# Mutational analysis of a minibinder against a DUF2793 domain-containing protein

Target sequence: MAISNGPNLGIMANGALGDQHYNQFMAFLRAVDGLLMGHAKSATTTAQPASPADGDLYVLPASPTGTNWSGQGQRVARYSSVATAWEFFAPKKGWTLSVEDTNSTYWYDGSAWKFLRGYGTTANRPAASAALVGGQYFDTTLGKPIWSTGSAWVDATGATV

Starting minibinder: SHHHEVEIFYELVEIDGEEYYRVRVYINGNKLVGLIPVDSSDEEVDEVLQDLLYQIMKILQNQ

A model of the two together, with the target as the first chain:
Amino acid sequence: MAISNGPNLGIMANGALGDQHYNQFMAFLRAVDGLLMGHAKSATTTAQPASPADGDLYVLPASPTGTNWSGQGQRVARYSSVATAWEFFAPKKGWTLSVEDTNSTYWYDGSAWKFLRGYGTTANRPAASAALVGGQYFDTTLGKPIWSTGSAWVDATGATV
Amino acid sequence: SHHHEVEIFYELVEIDGEEYYRVRVYINGNKLVGLIPVDSSDEEVDEVLQDLLYQIMKILQNQ
């Protein structure tokens, strides 16, 4: 009986050792681990990390770089120490992930991962075009929430800020 | 914010004289089942598991 718990989600599994599809099932468990309760480390990191830990999860920007990340834009990437490999998942519209480095949430709109909600200083705002229309940023420099129109950040009165 | 309770079972079963690998997923009060004949190709296995993954994500999107 082989049981493997993912670092992002404690999954109980009951299976037979030496099963001909064991590796495929374990890859499925890793995907569930990463996508269900995973917290992506970043959605803005473009360069593949040199020393990823088991279960590390990233939302890939449009043009990531690195031996494994090149060509995998807009996918979700998970590193497995067991497989010694990066695994990539093509998102569908409505997929949502929490992002650790910016304390934010991202939404896949069918074409791109868009910033949905988060907070930070004026200097650390995502571009309004990188945010979902209506996506919210609490701007801690201004001390108030702002919303993306898709091209500009506006306050509650609709004024560009 | 929600936490998810997930249990996944992968087991060999016999149904009407035929052997299957059965994958059962319990997620937030929902049950999903995939059946994989033991003589399936790798491609057939991937198809079942990919379908289960997308069903899991669909449940999450609708909560």

The site on the DUF2793 domain-containing protein centred on a hydrophobic helical surface (F25, F28, V32, L35, L36), flanked by polar Q20, H21 and Q24 on one side and by W95 and T96 on the other. The 63-residue binder covered it mainly with its first strand and its helix. All structures and binding effects described here were computed, not measured.

## 1. L53W + Q61N

Judged against the starting design, the L53W + Q61N variant's predicted hold on the target was looser. Binder L53 had nestled among target F28, A31, V32 and L35, while binder Q61 lay against target W95. The variant could not be placed reliably. Tryptophan may have been too bulky, but neither mutation was tested alone.

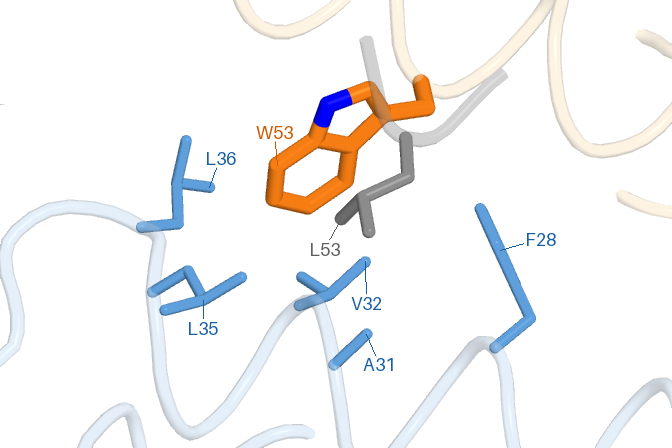
L53W near target F28, A31, V32 and L35, with the old side chain gray, the new one orange and target residues blue. Each close-up shows one of several predicted models, with close polar atoms joined by dashes; some don't hold up in repeat predictions, and the text doesn't count them.

## 2. I8Y + E11D

Binding was modelled for I8Y + E11D, which weakened it. On the binder's first strand, I8 had contacted target I11, F25, F28, L29 and V32, whereas E11 only grazed target N14. No dependable pose emerged, though a large, hydroxyl-bearing ring plausibly suited this nonpolar patch poorly.

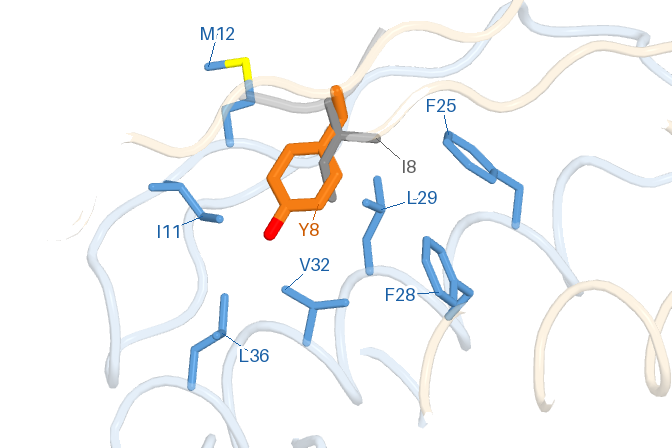
I8Y among target I11, F25, F28, L29 and V32.

## 3. I8S + L53F

Introducing I8S + L53F brought a decline in predicted binding. Both original side chains had rested on target F28 and V32. Serine removed hydrophobic surface and phenylalanine added bulk, but the variant's placement was too uncertain to show which mattered.

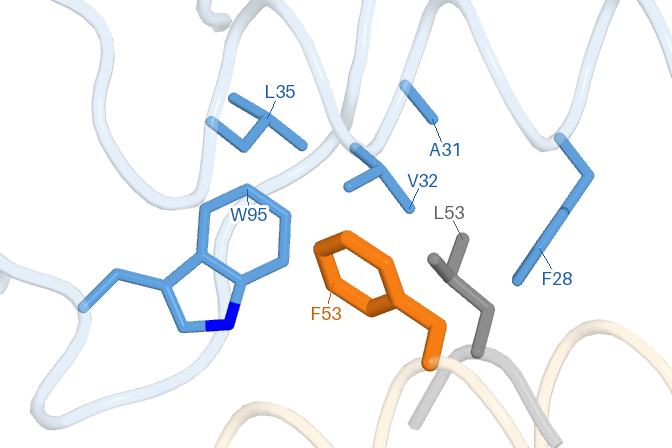
L53F beside target F28, A31, V32, L35 and W95.

## 4. L60A

Predicted engagement of the target by the L60A variant intensified greatly. Near the end of the binder helix, alanine kept leucine's contact with target L36, and the backbone of binder S40 gained a hydrogen bond to target Q20. The smaller, helix-favoring residue may have let the binder seat more comfortably. L60A was carried forward.

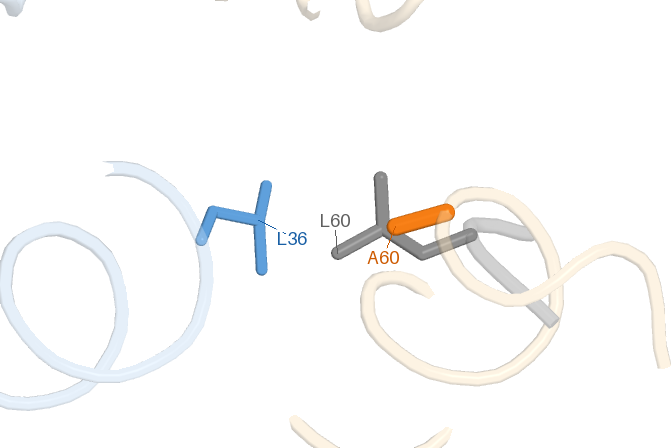
L60A next to target L36.

## 5. L49Y + I56R

Against the best design so far, the L49Y + I56R variant's computed hold was far looser. In the binder helix, L49 had touched target Q24, F25 and F28, and binder I56 had also met F28. The binding mode was unresolved, but burying a larger polar ring and a charge on this hydrophobic surface would probably be costly.

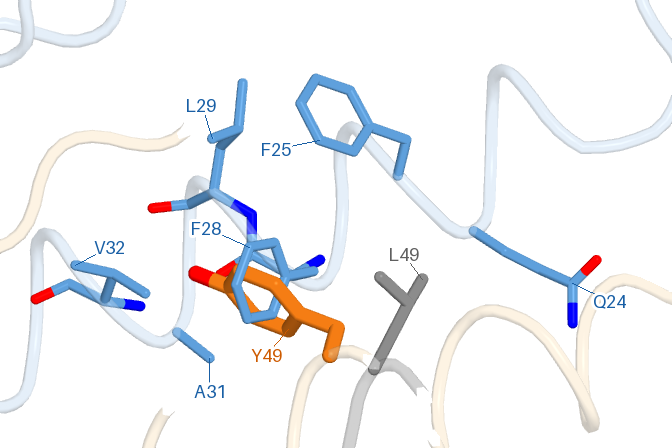
L49Y, overlaid on the earlier design's pose, with target Q24, F25 and F28.

## 6. F9Y + L52W

The F9Y + L52W pair hurt predicted binding. Binder F9 had brushed target M12, and tyrosine made no lasting contact, while binder W52 retained leucine's contact with target F28. Binder I8 lost target F25, and binder S40 lost its bond to target Q20, suggesting that added bulk shifted the interface.

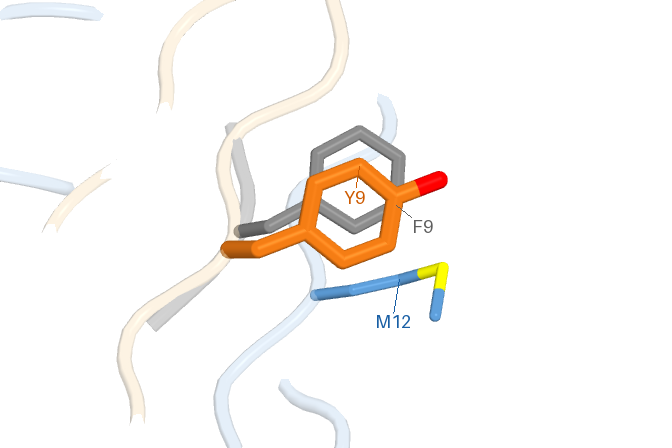
F9Y near target M12.

## 7. V45A + A60G

Introducing V45A + A60G gave an improvement in predicted binding. Binder A45 kept target H21 but released Q24, and binder G60 scarcely reached target L36. Binder Y10 and V38 gained hydrogen bonds with target Q20, while binder D42 and D46 lost theirs to Q24. Trimming the helix may have let it settle differently. Both mutations were retained, their contributions unseparated.

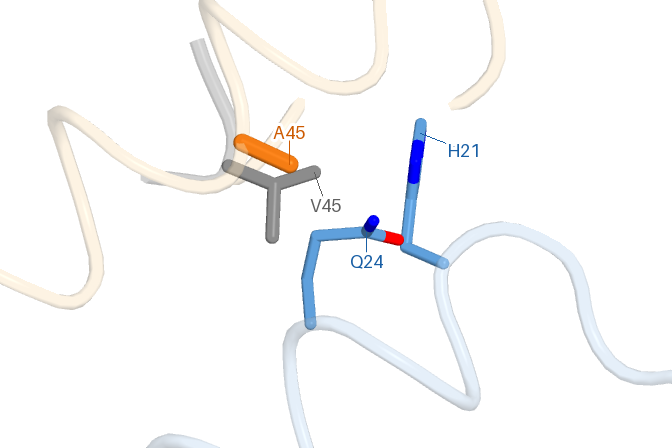
V45A beside target H21 and Q24.

## 8. H4Y + G60I

With H4Y + G60I, modelled engagement waned. Binder Y4 lay against target L36 and M37, as histidine had. Binder I60 restored packing on L36, but binder I56 and M57 lost contact with target V32 and L36, respectively. Consistent with L60A, a large residue at position 60 seemed to hold the neighboring helix face away.

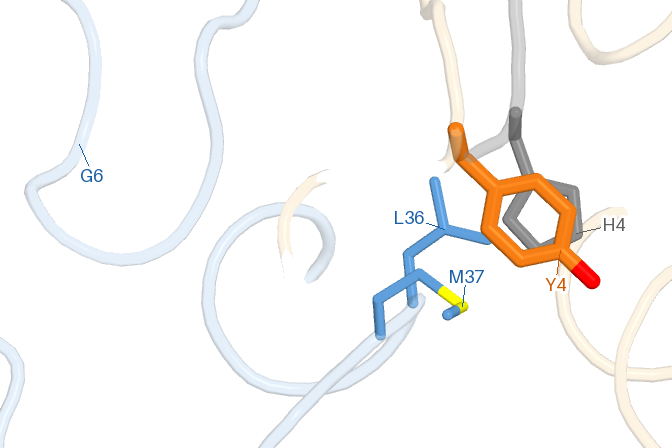
H4Y with target G6, L36 and M37.

## 9. H4Y + Q50S

The H4Y + Q50S variant's predicted hold was neither firmer nor looser than that of the best design so far. Binder Y4 again covered target L36 and M37, and neither residue at binder position 50 engaged the target consistently. This pointed to G60I as the likelier cause of the preceding decline.

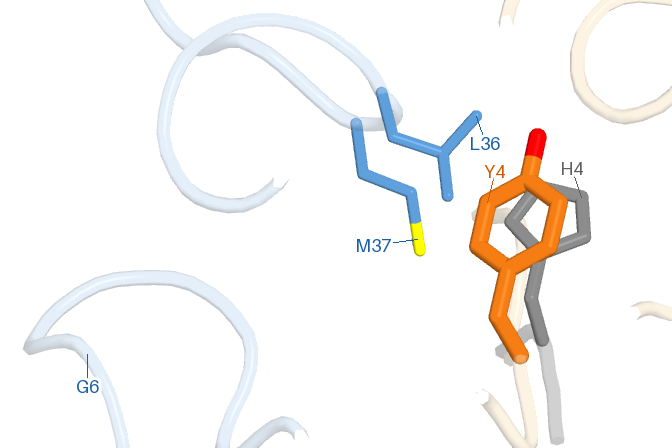
H4Y alongside target G6, L36 and M37.

## 10. Y10H

Binding was computed for Y10H, which neither helped nor hurt appreciably. This binder strand position exchanged a hydrogen bond to the target Q20 backbone for one to D19 and stayed against target F25. The smaller polar ring appeared to be an even trade.

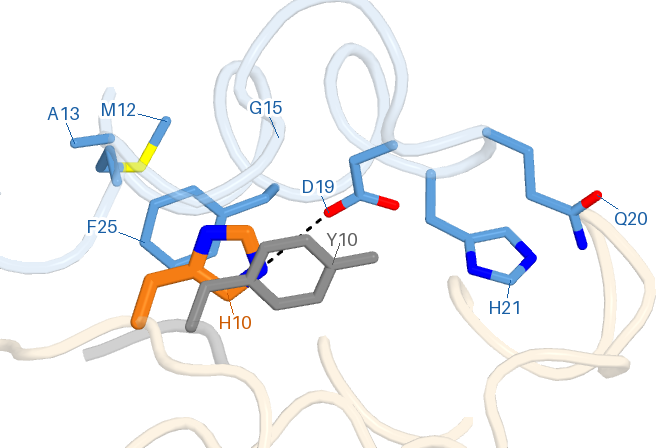
Y10H near target D19, Q20, H21 and F25.

## 11. E5N

Introducing E5N produced no clear shift in predicted binding. Binder E5, in a loop, had no stable target partner, and asparagine only skimmed target G10. The charge at this peripheral position seemed to matter little.

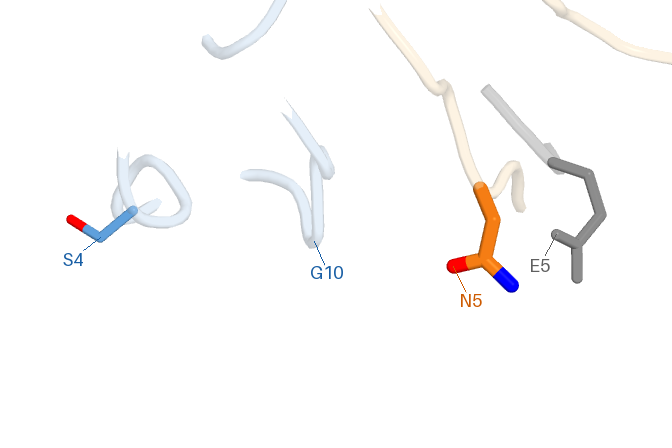
E5N near target S4 and G10.

## 12. V6H + S40N

Computed engagement by the V6H + S40N variant weakened. Binder H6 kept target L9 and added contact with target I11 and a backbone hydrogen bond with M12. However, binder N40 bonded only to target H21, where serine had also reached Q20, and binder Y21, V23 and D46 lost packing contacts. Gains along the strand apparently did not offset these losses.

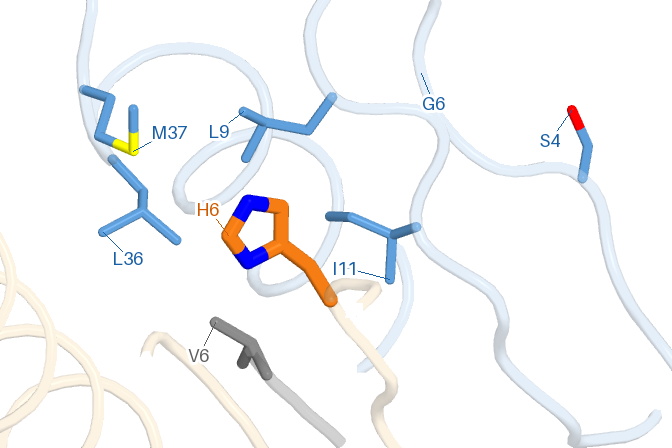
V6H among target L9, I11, L36 and M37.

## 13. H4Y + Y10M

Relative to the best design so far, the H4Y + Y10M variant's modelled hold was about the same. Binder Y4 added a hydrogen bond to the target L36 backbone. Binder M10 gave up tyrosine's bond to target Q20 but lay against L17 and F25, suggesting that a flexible nonpolar chain could stand in for the ring.

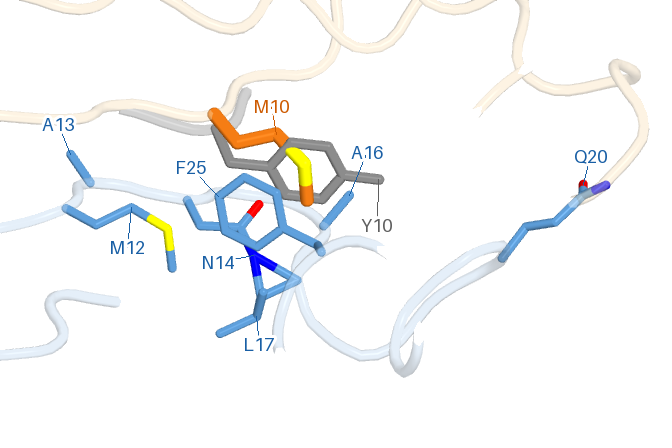
Y10M with target L17, Q20 and F25.

## 14. I8S + I56V

The I8S + I56V pair neither helped nor hurt predicted binding. Binder S8 kept target F25, lost F28, L29 and V32, and formed backbone hydrogen bonds with target M12 and N14. Binder V56 kept target V32 but lost F28 and L36. Backbone pairing may have compensated for the reduced packing, so isoleucine at position 8 was not indispensable in this background.

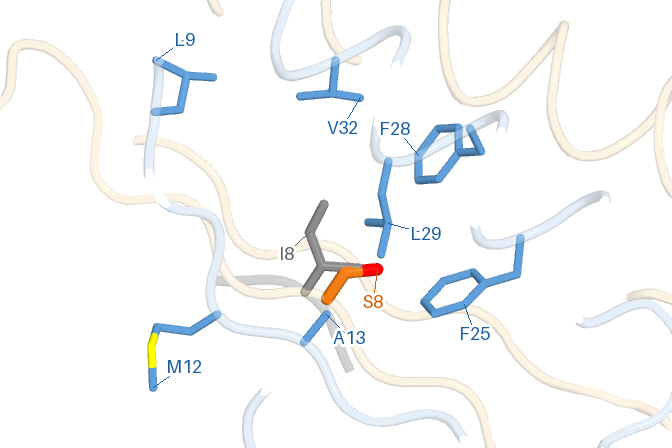
I8S near target M12, F25, F28, L29 and V32.

## 15. I8M + Y10I

Introducing I8M + Y10I led to a decline in computed binding. Binder M8 retained target F28, L29 and V32 but lost F25. Binder I10 touched F25 but lacked tyrosine's hydrogen bond to target Q20, and binder S40 also lost its Q20 bond. Keeping both positions hydrophobic was evidently not sufficient.

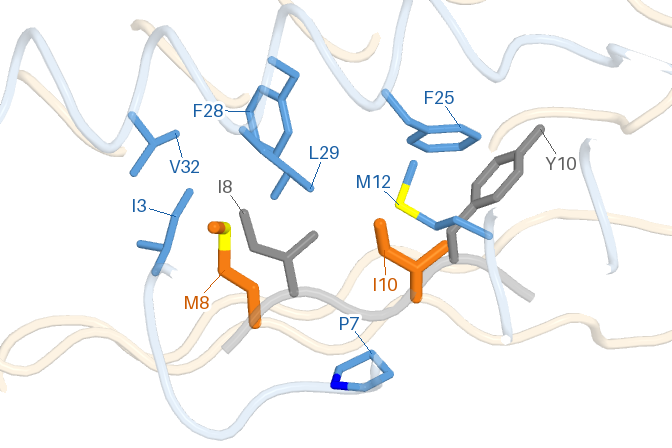
I8M + Y10I with target M12, F25, F28, L29 and V32.

## 16. Q61T

Predicted engagement by the Q61T variant waned. Binder Q61 had rested against target T96 and hydrogen-bonded to its backbone, whereas threonine made only glancing contact with target G94 and T96. The shorter, branched side chain probably could not span the gap from the helix end.

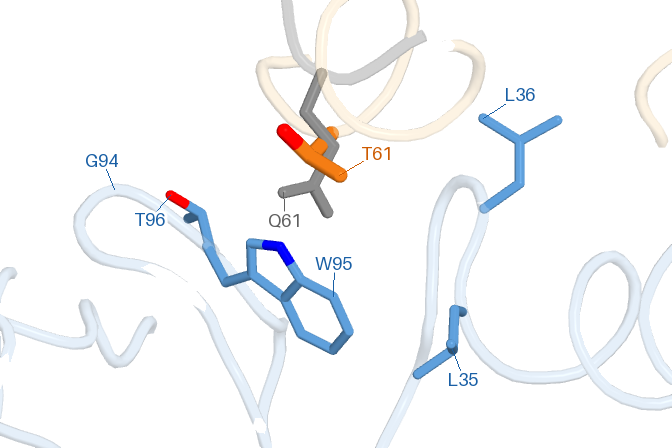
Q61T near target G94, W95 and T96.

## 17. D42N + K58D

Judged against the best design so far, the D42N + K58D variant's predicted hold was firmer. Like aspartate, binder N42 hydrogen-bonded to target H21 and contacted Q24, while binder position 58 had no persistent target contact before or after. The contacts did not explain the gain, although both mutations altered charge. Both were kept.

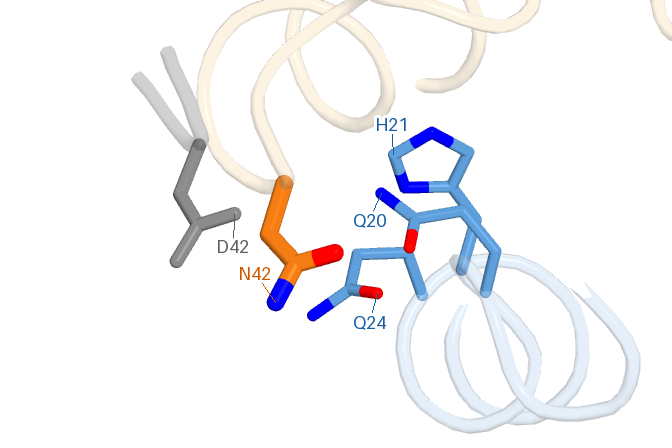
D42N beside target Q20, H21 and Q24.

## Final design and target preferences

The best design overall carried D42N + V45A + K58D + L60G and was predicted to bind far better than the start.

Final sequence: SHHHEVEIFYELVEIDGEEYYRVRVYINGNKLVGLIPVDSSNEEADEVLQDLLYQIMDIGQNQ

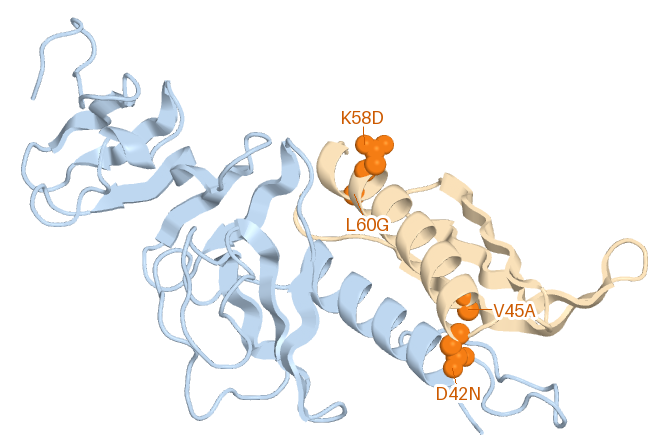
The final complex, with the target pale blue, the binder pale orange and side chains differing from the start as orange spheres.

The predictions favored an aliphatic helix face, with binder L49, L52, L53, I56 and M57 covering the target surface from F25 to L36. Variants placing aromatic or charged residues there fared worse, although each carried a second mutation. Small residues were favored at binder position 60, opposite target L36, where L60A gave the clearest single gain. Alanine at position 45 accompanied a further gain.

On the binder strand, I8 filled the patch around target F25, F28, L29 and V32. Serine was tolerated there in a variant that gained backbone pairing, whereas tyrosine and methionine appeared only in weaker variants. Binder position 10 accepted tyrosine, histidine or methionine against target F25.

At the edges, the predictions favored polar groups that reached their partners: the binder S40 backbone at target Q20 and H21, binder N42 at H21, binder Y54 at the target A90 backbone, and binder Q61 at target T96. They argued against shortening Q61 to threonine, restoring bulk at position 60 or crowding the helix face over target F28.